The target, the lactose-specific IIa component of a PTS system from Erysipelotrichaceae: MKKEDLQIVAFQMISYAGEAVAAYVEALKLFRAGQIEESRKKYELGNENLNLCHTKQMEVIVKESNGENVPYSLVMTHAQDHYSTAYNLQLLCKIFMDKED

The starting design, an 83-residue minibinder: DDDDDDDDDDDEEKIYELKRAYKMLKEDLRYQRSSYKEALEEVREEGDDEAAEMIEKSFYKMESYFEEVLEEIKEMIEELENN

Predicted complex (target, then binder):
């Protein structure tokens, strides 16, 4: 896979992770304001975007596991940090919005 | 003030979880700042000004969200400690 193709995936991940973070932050604020139904809708929007981000990351992982060369890119490393942030915000939201797992 | 509340142990557990989340998010921000600088340098060395702008805008927006969440966590801890 070309480095340019990897960076396109990285930017898609950054975009999806950014949308997920925005949704989770709003979900937390709505929950604290007592707007529980609106909070859950935003939490689910966050989940949709986090899943899209994960799917893009999996595209690269699958190619590598099938023996395709994946170039090194610091943009992809940064995109993975965006994903990690969004994932940690999902966990925070679960602590305060849904205490049963 | 705090003598008749039955949920003091629950508050202590929530405070512990919030302090742990605060620390984890601060570490996430440190890592993202480091990877941001490296990614920005890479695209600038490639001469891709459009990519550099996208990375800058996305990072500043993310950094703003980090600060909002950290403040929310601090407020929740203060509310629990002052019960």
């Amino acid at each position: 896979m070309k480095k340019e193709d990897l960076q396109i995936v990285a930017f898609q991940m950054i975009s999806y992770a950014g949308e997920a973070v925005a949704a989770y932050v709003e979900a937390l604020k709505l929950f604290r304001a007592g707007q529980i139904e609106e909070s859950r809708k935003k939490y689910e929007l966050g989940n949709e975007n986090l899943n899209l981000c994960h799917t893009k990351q999996m595209e690269v992982i699958v190619k590598e596991s099938n023996g395709e060369n994946v170039p090194y890119s610091l943009v992809m490393t940064h995109a993975q940090d965006h994903y990690s942030t969004a994932y940690n915000l999902q966990l925070l939201c679960k602590i305060f919005m849904d205490k049963e797992d | 003030d705090d003598d008749d509340d039955d949920d003091d142990d629950d508050d202590e557990e929530k405070i512990y979880e919030l302090k742990r989340a605060y620390k984890m998010l601060k570490e996430d921000l440190r890592y993202q700042r480091s990877s941001y600088k490296e990614a920005l340098e890479e695209v600038r060395e490639e001469g891709d000004d459009e990519a550099a702008e996208m990375i800058e805008k996305s990072f500043y927006k993310m950094e703003s969200y980090f600060e909002e969440v950290l403040e929310e966590i601090k407020e929740m801890i203060e509310e629990l400690e002052n019960n």

The site is mostly helical, and the binder lays two helices across it. Binder helix 1 follows a polar strip formed by the target's His78, Asp81, Thr85 and Asn88, then reaches its Leu74 and Lys3. Helix 2 covers the target's hydrophobic Phe11, Val21, Val25, Leu89 and Leu92, and offers glutamates to its Lys29 and Arg32.

All structures and binding effects here are computed predictions, with no experiment behind them. Each step edits the working design, meaning the best binder so far, and is compared with it.

The first step, Tyr65Lys on helix 2, comes out behind in the prediction. The tyrosine lies against the target's Val21, Ala22 and Val25, and lysine no longer reaches Val25. Farther off, binder Glu42 loses its hydrogen bonds to target Gln7 and Ser73. A flexible, charged side chain is probably a poorer cover for this nonpolar patch.

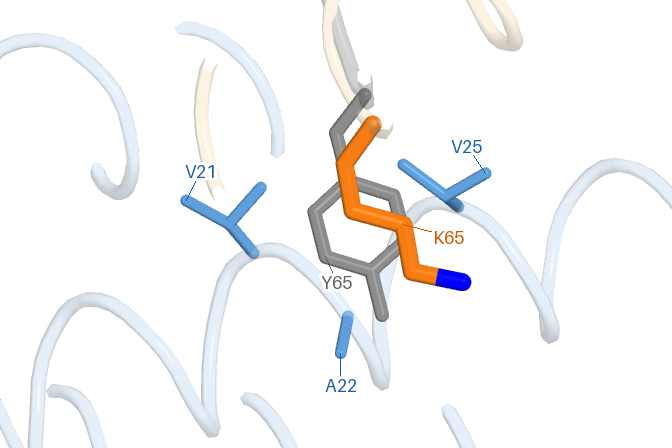
Tyr65Lys, with the old side chain in gray, the new one in orange and target Val21, Ala22 and Val25 in blue. Only one of the repeated predictions is pictured each time, with dashes for its possible hydrogen bonds; the text goes by what most predictions agree on, which may be fewer bonds.

Glu42Asp, on helix 1, scores below the working design. Glutamate forms a salt bridge with target Lys3 and hydrogen bonds with Gln7, Ser73 and the backbone of Leu74. Aspartate keeps the salt bridge and still touches Leu74, but the hydrogen bonds disappear, apparently because it is one carbon too short.

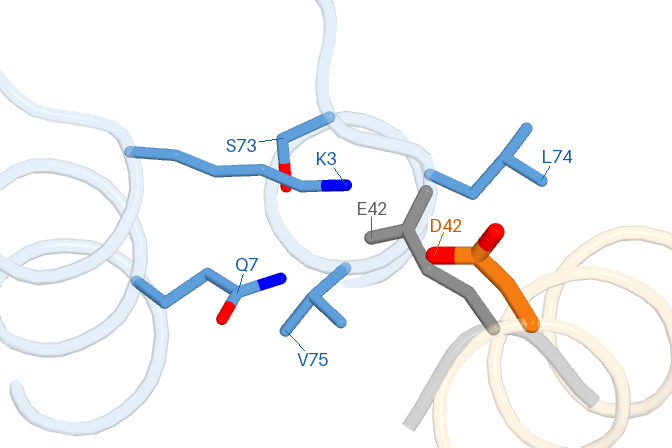
Glu42Asp beside target Lys3, Gln7, Ser73 and Leu74.

At the same position, Glu42Gln ranks worse. Glutamine has glutamate's length and still bonds to the target's Leu74 backbone, but it loses the Lys3 salt bridge and the links to Gln7 and Ser73. Together, these edits suggest that the position needs both reach and negative charge, and Glu42 stays.

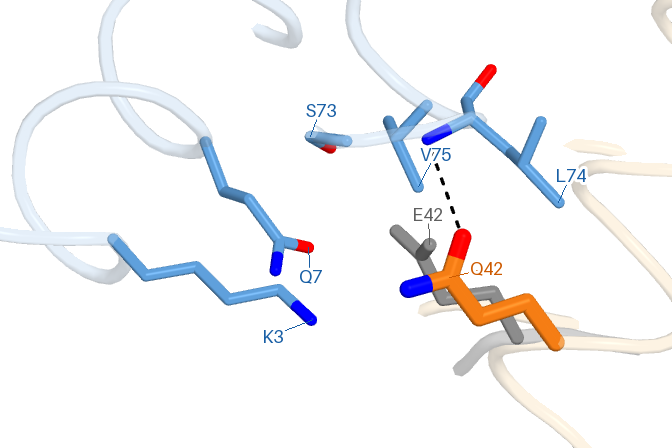
Glu42Gln with target Lys3, Gln7, Ser73 and Leu74.

Val43Ala, on helix 1, falls far behind in the prediction. Valine only grazes target Val75, and alanine makes no lasting contact, so direct contacts hardly explain the drop. Elsewhere, binder Gln32, Ser35 and Tyr36 lose contacts with target His78, while binder Tyr31 and Gln32 gain contacts with target Asp81. The valine may help seat the helix.

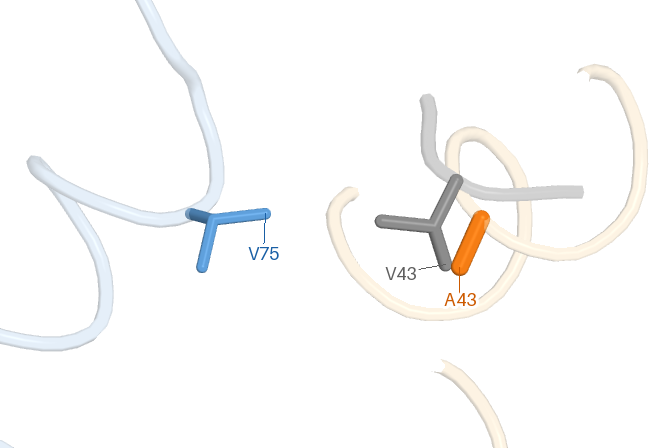
Val43Ala near target Val75.

Earlier in helix 1, Leu18Phe underperforms in silico. Both side chains rest against target Phe96, so the contacts leave the result unexplained. A rigid aromatic ring may simply fit this space less comfortably than leucine.

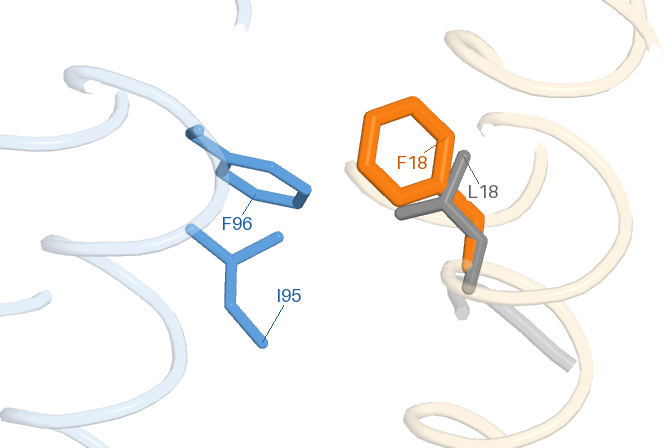
Leu18Phe next to target Ile95 and Phe96.

With Tyr65Trp, the binder ranks worse. Tryptophan retains tyrosine's contacts with target Val21, Ala22 and Val25 and extends to Gly18, so touching more of the target is not enough. Given the lysine result, this patch seems to favor tyrosine's particular size and shape.

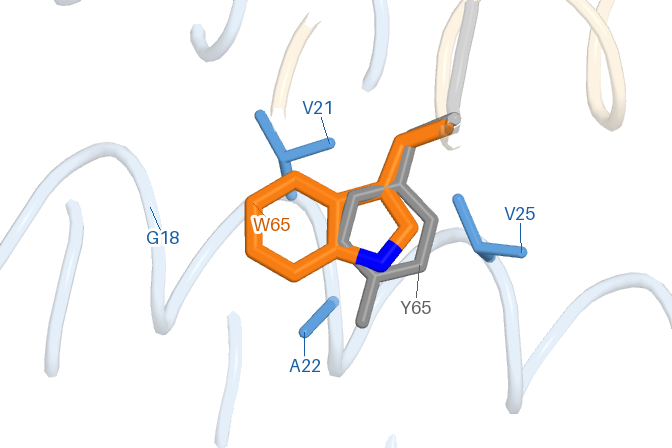
Tyr65Trp with target Gly18, Val21, Ala22 and Val25.

Ala39Leu, on helix 1, scores far below the working design. Alanine's methyl group nestles against target Val75 and His78, whereas with leucine the binder cannot be placed reliably on the target at all. The likely reason is that the helices approach too closely here to admit a larger side chain.

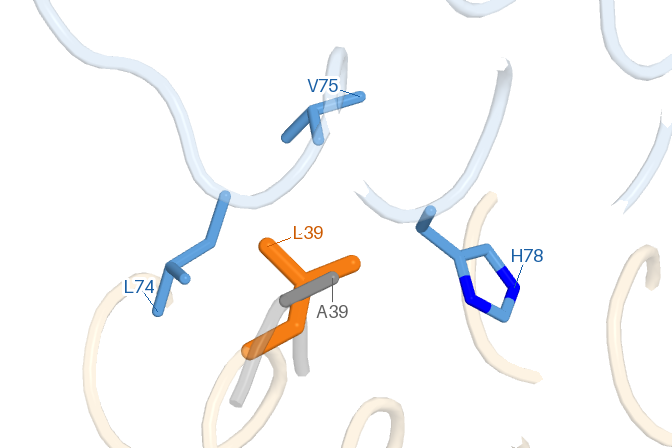
Ala39Leu and target Leu74, Val75 and His78.

On helix 2, Glu72Asn comes out behind in the prediction. The salt bridge to target Arg32 becomes a hydrogen bond. Asparagine appears to give up the charge attraction while offering little in return.

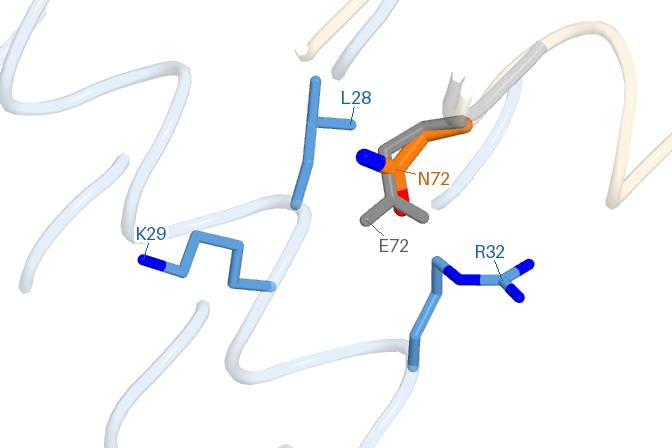
Glu72Asn beside target Leu28, Lys29 and Arg32.

Glu46Arg, a charge reversal on helix 1, underperforms in silico. Glutamate pairs with target Lys3, while arginine hydrogen-bonds to target Gln7 instead. That bond probably cannot make up for losing a salt bridge and bringing positive charge near a lysine.

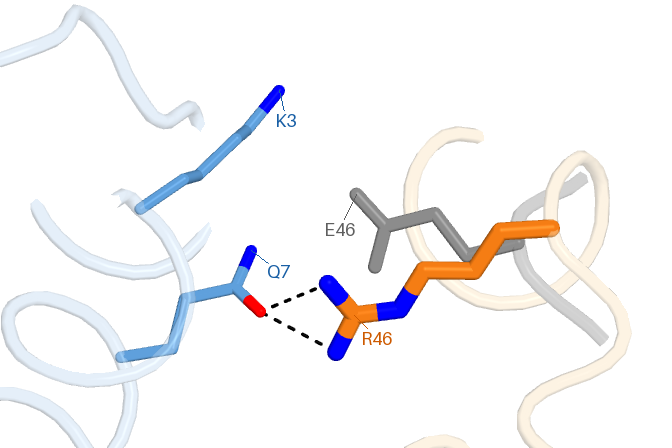
Glu46Arg near target Lys3 and Gln7.

Ile55Val, on helix 2, ranks about level with the working design. Isoleucine touches target Phe11 and Val75, and the shorter valine keeps only Phe11. The extra reach seems to matter little, and the starting sequence remains the working design.

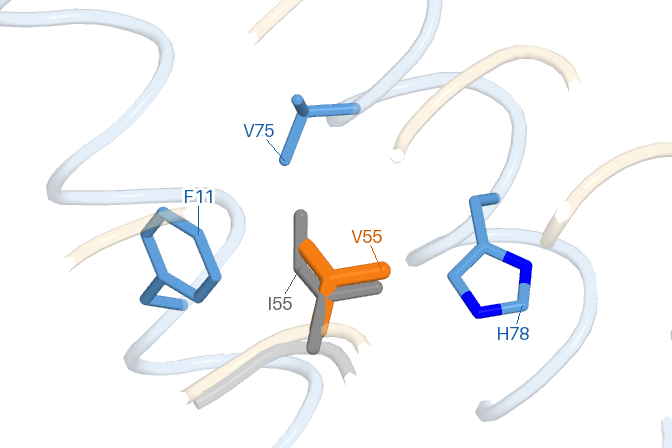
Ile55Val with target Phe11, Val75 and His78.

Glu72Ile comes out ahead in the prediction and is carried forward. The salt bridge to target Arg32 is gone, and isoleucine only brushes Lys29 and Arg32, so the contacts offer no clear explanation. Since asparagine fared worse here, removing the charge is unlikely to be the whole story. A nonpolar side chain may suit the nearby target Leu28 and the carbon stems of the lysine and arginine.

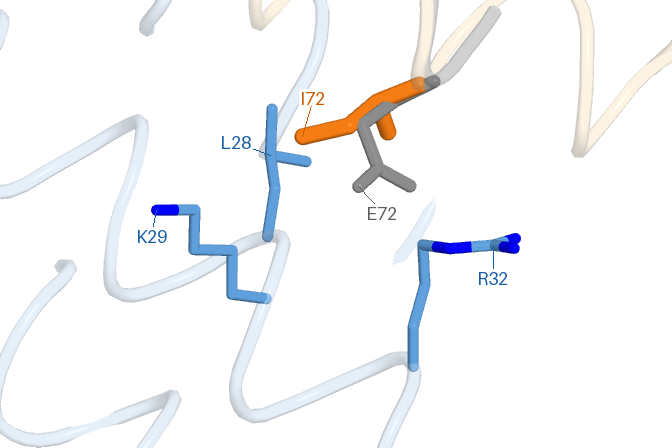
Glu72Ile beside target Leu28, Lys29 and Arg32.

Tyr31Asp, on helix 1, scores about the same as the working design, which now includes Ile72, and is not kept. Either residue makes only glancing contact with target Asp81, which may explain why a like charge is tolerated. Binder Glu42 loses its hydrogen bond to target Ser73 at no evident cost.

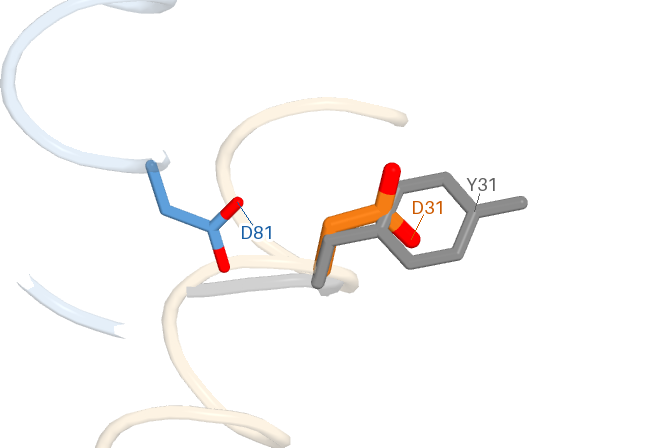
Tyr31Asp near target Asp81.

Asp28Asn, also on helix 1, leaves the ranking essentially unchanged. Asparagine preserves the hydrogen bond to target Asn88 and adds contact with Thr85. A neutral partner like Asn88 apparently accepts an acid or an amide, and Asp28 remains.

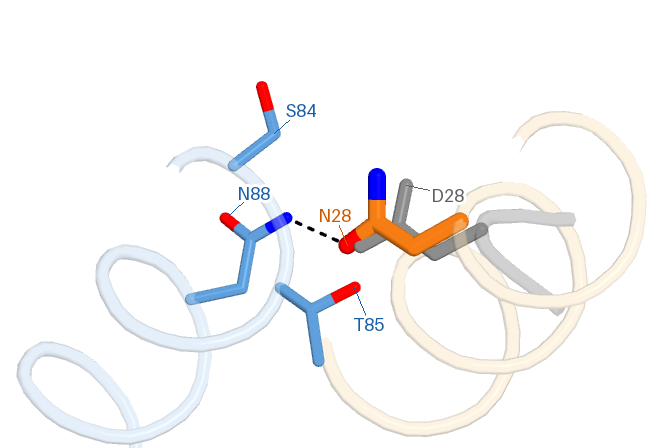
Asp28Asn with target Ser84, Thr85 and Asn88.

On helix 2, Phe66Leu outperforms the working design in silico and joins Ile72. Leucine sits against target Thr85 as phenylalanine does, and the differences appear elsewhere: binder Met24 and Leu25 now meet target Asn88, and binder Val69 meets target Val25. The smaller side chain may let both helices settle more snugly onto the site.

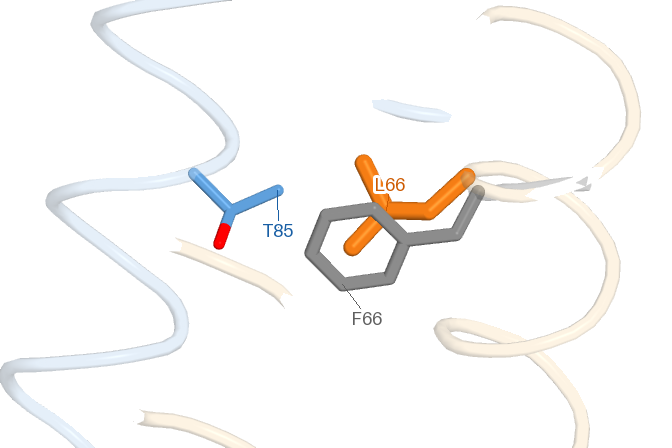
Phe66Leu next to target Thr85.

Tyr36Phe, on helix 1, roughly ties with this new working design and is set aside. The hydrogen bond to target His78 comes from the binder's backbone, so it survives removal of the hydroxyl. Binder Glu42 loses its bond to target Ser73, and binder Val69 its contact with target Val25, with little net effect.

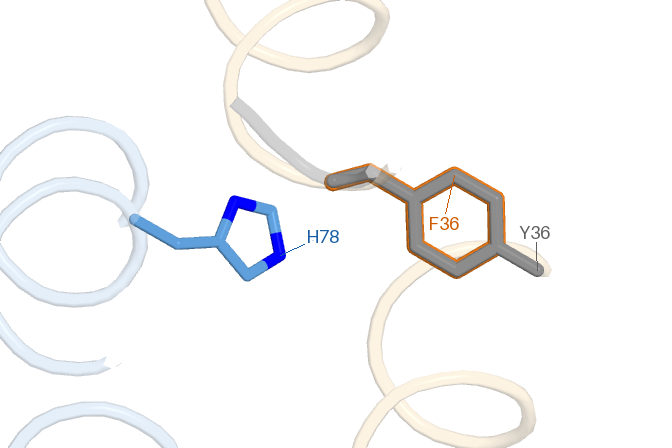
Tyr36Phe beside target His78.

Glu79Tyr, on helix 2, scores on a par with the working design and is not adopted. Glutamate's salt bridge to target Arg32 is lost, and tyrosine finds no stable partner. Other contacts shuffle, with binder Ile72 trading target Leu28 for Phe96 and binder Lys14 reaching target Ile95. The bridge may be dispensable because binder Glu75 also pairs with Arg32.

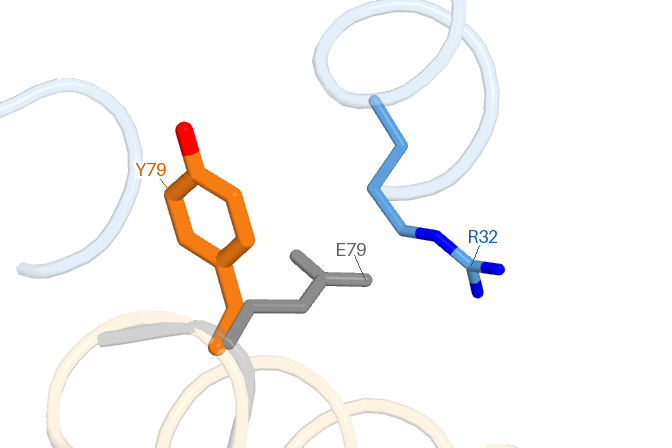
Glu79Tyr near target Arg32.

The best design overall is Glu72Ile + Phe66Leu, which ranks far better than the start in the prediction: DDDDDDDDDDDEEKIYELKRAYKMLKEDLRYQRSSYKEALEEVREEGDDEAAEMIEKSFYKMESYLEEVLEIIKEMIEELENN

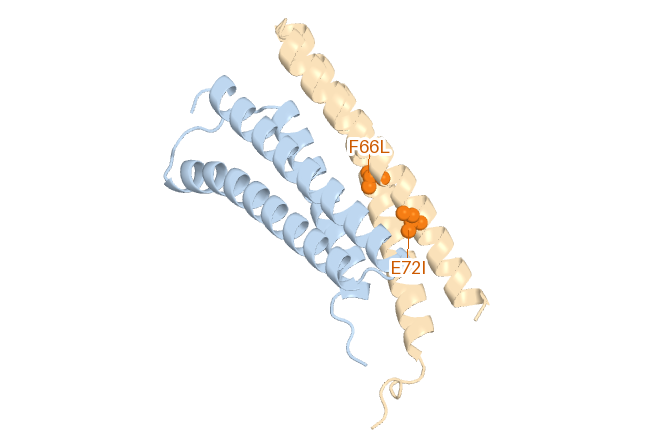
The whole final complex, with the target in pale blue, the binder in pale orange and the side chains from Glu72Ile + Phe66Leu as orange spheres.

On binder helix 1, the predictions favor a close fit and matched charges. Position 39 calls for a small side chain against target Val75 and His78, and position 43 for valine over alanine; the edits at these positions bring the largest setbacks. Glutamates at 42 and 46 suit target Lys3, with Glu42 also reaching the Leu74 backbone, and leucine beats phenylalanine at 18. Binder Asp28, Gln32 and Ser35 supply hydrogen bonds along the polar strip, although the latter two are untested.

On helix 2, the predictions favor well-sized, largely nonpolar side chains: tyrosine at 65 over the target's Val21, Ala22 and Val25, leucine at 66 against its Thr85, and isoleucine at 72, which rests on its Leu28 in the final model. Binder positions 28, 31, 36, 55 and 79 tolerate the replacements tried. The changes to avoid are adding bulk at 18, 39 or 65, trimming 43, shortening or neutralizing Glu42, placing positive charge at 46 or 65, and putting asparagine at 72.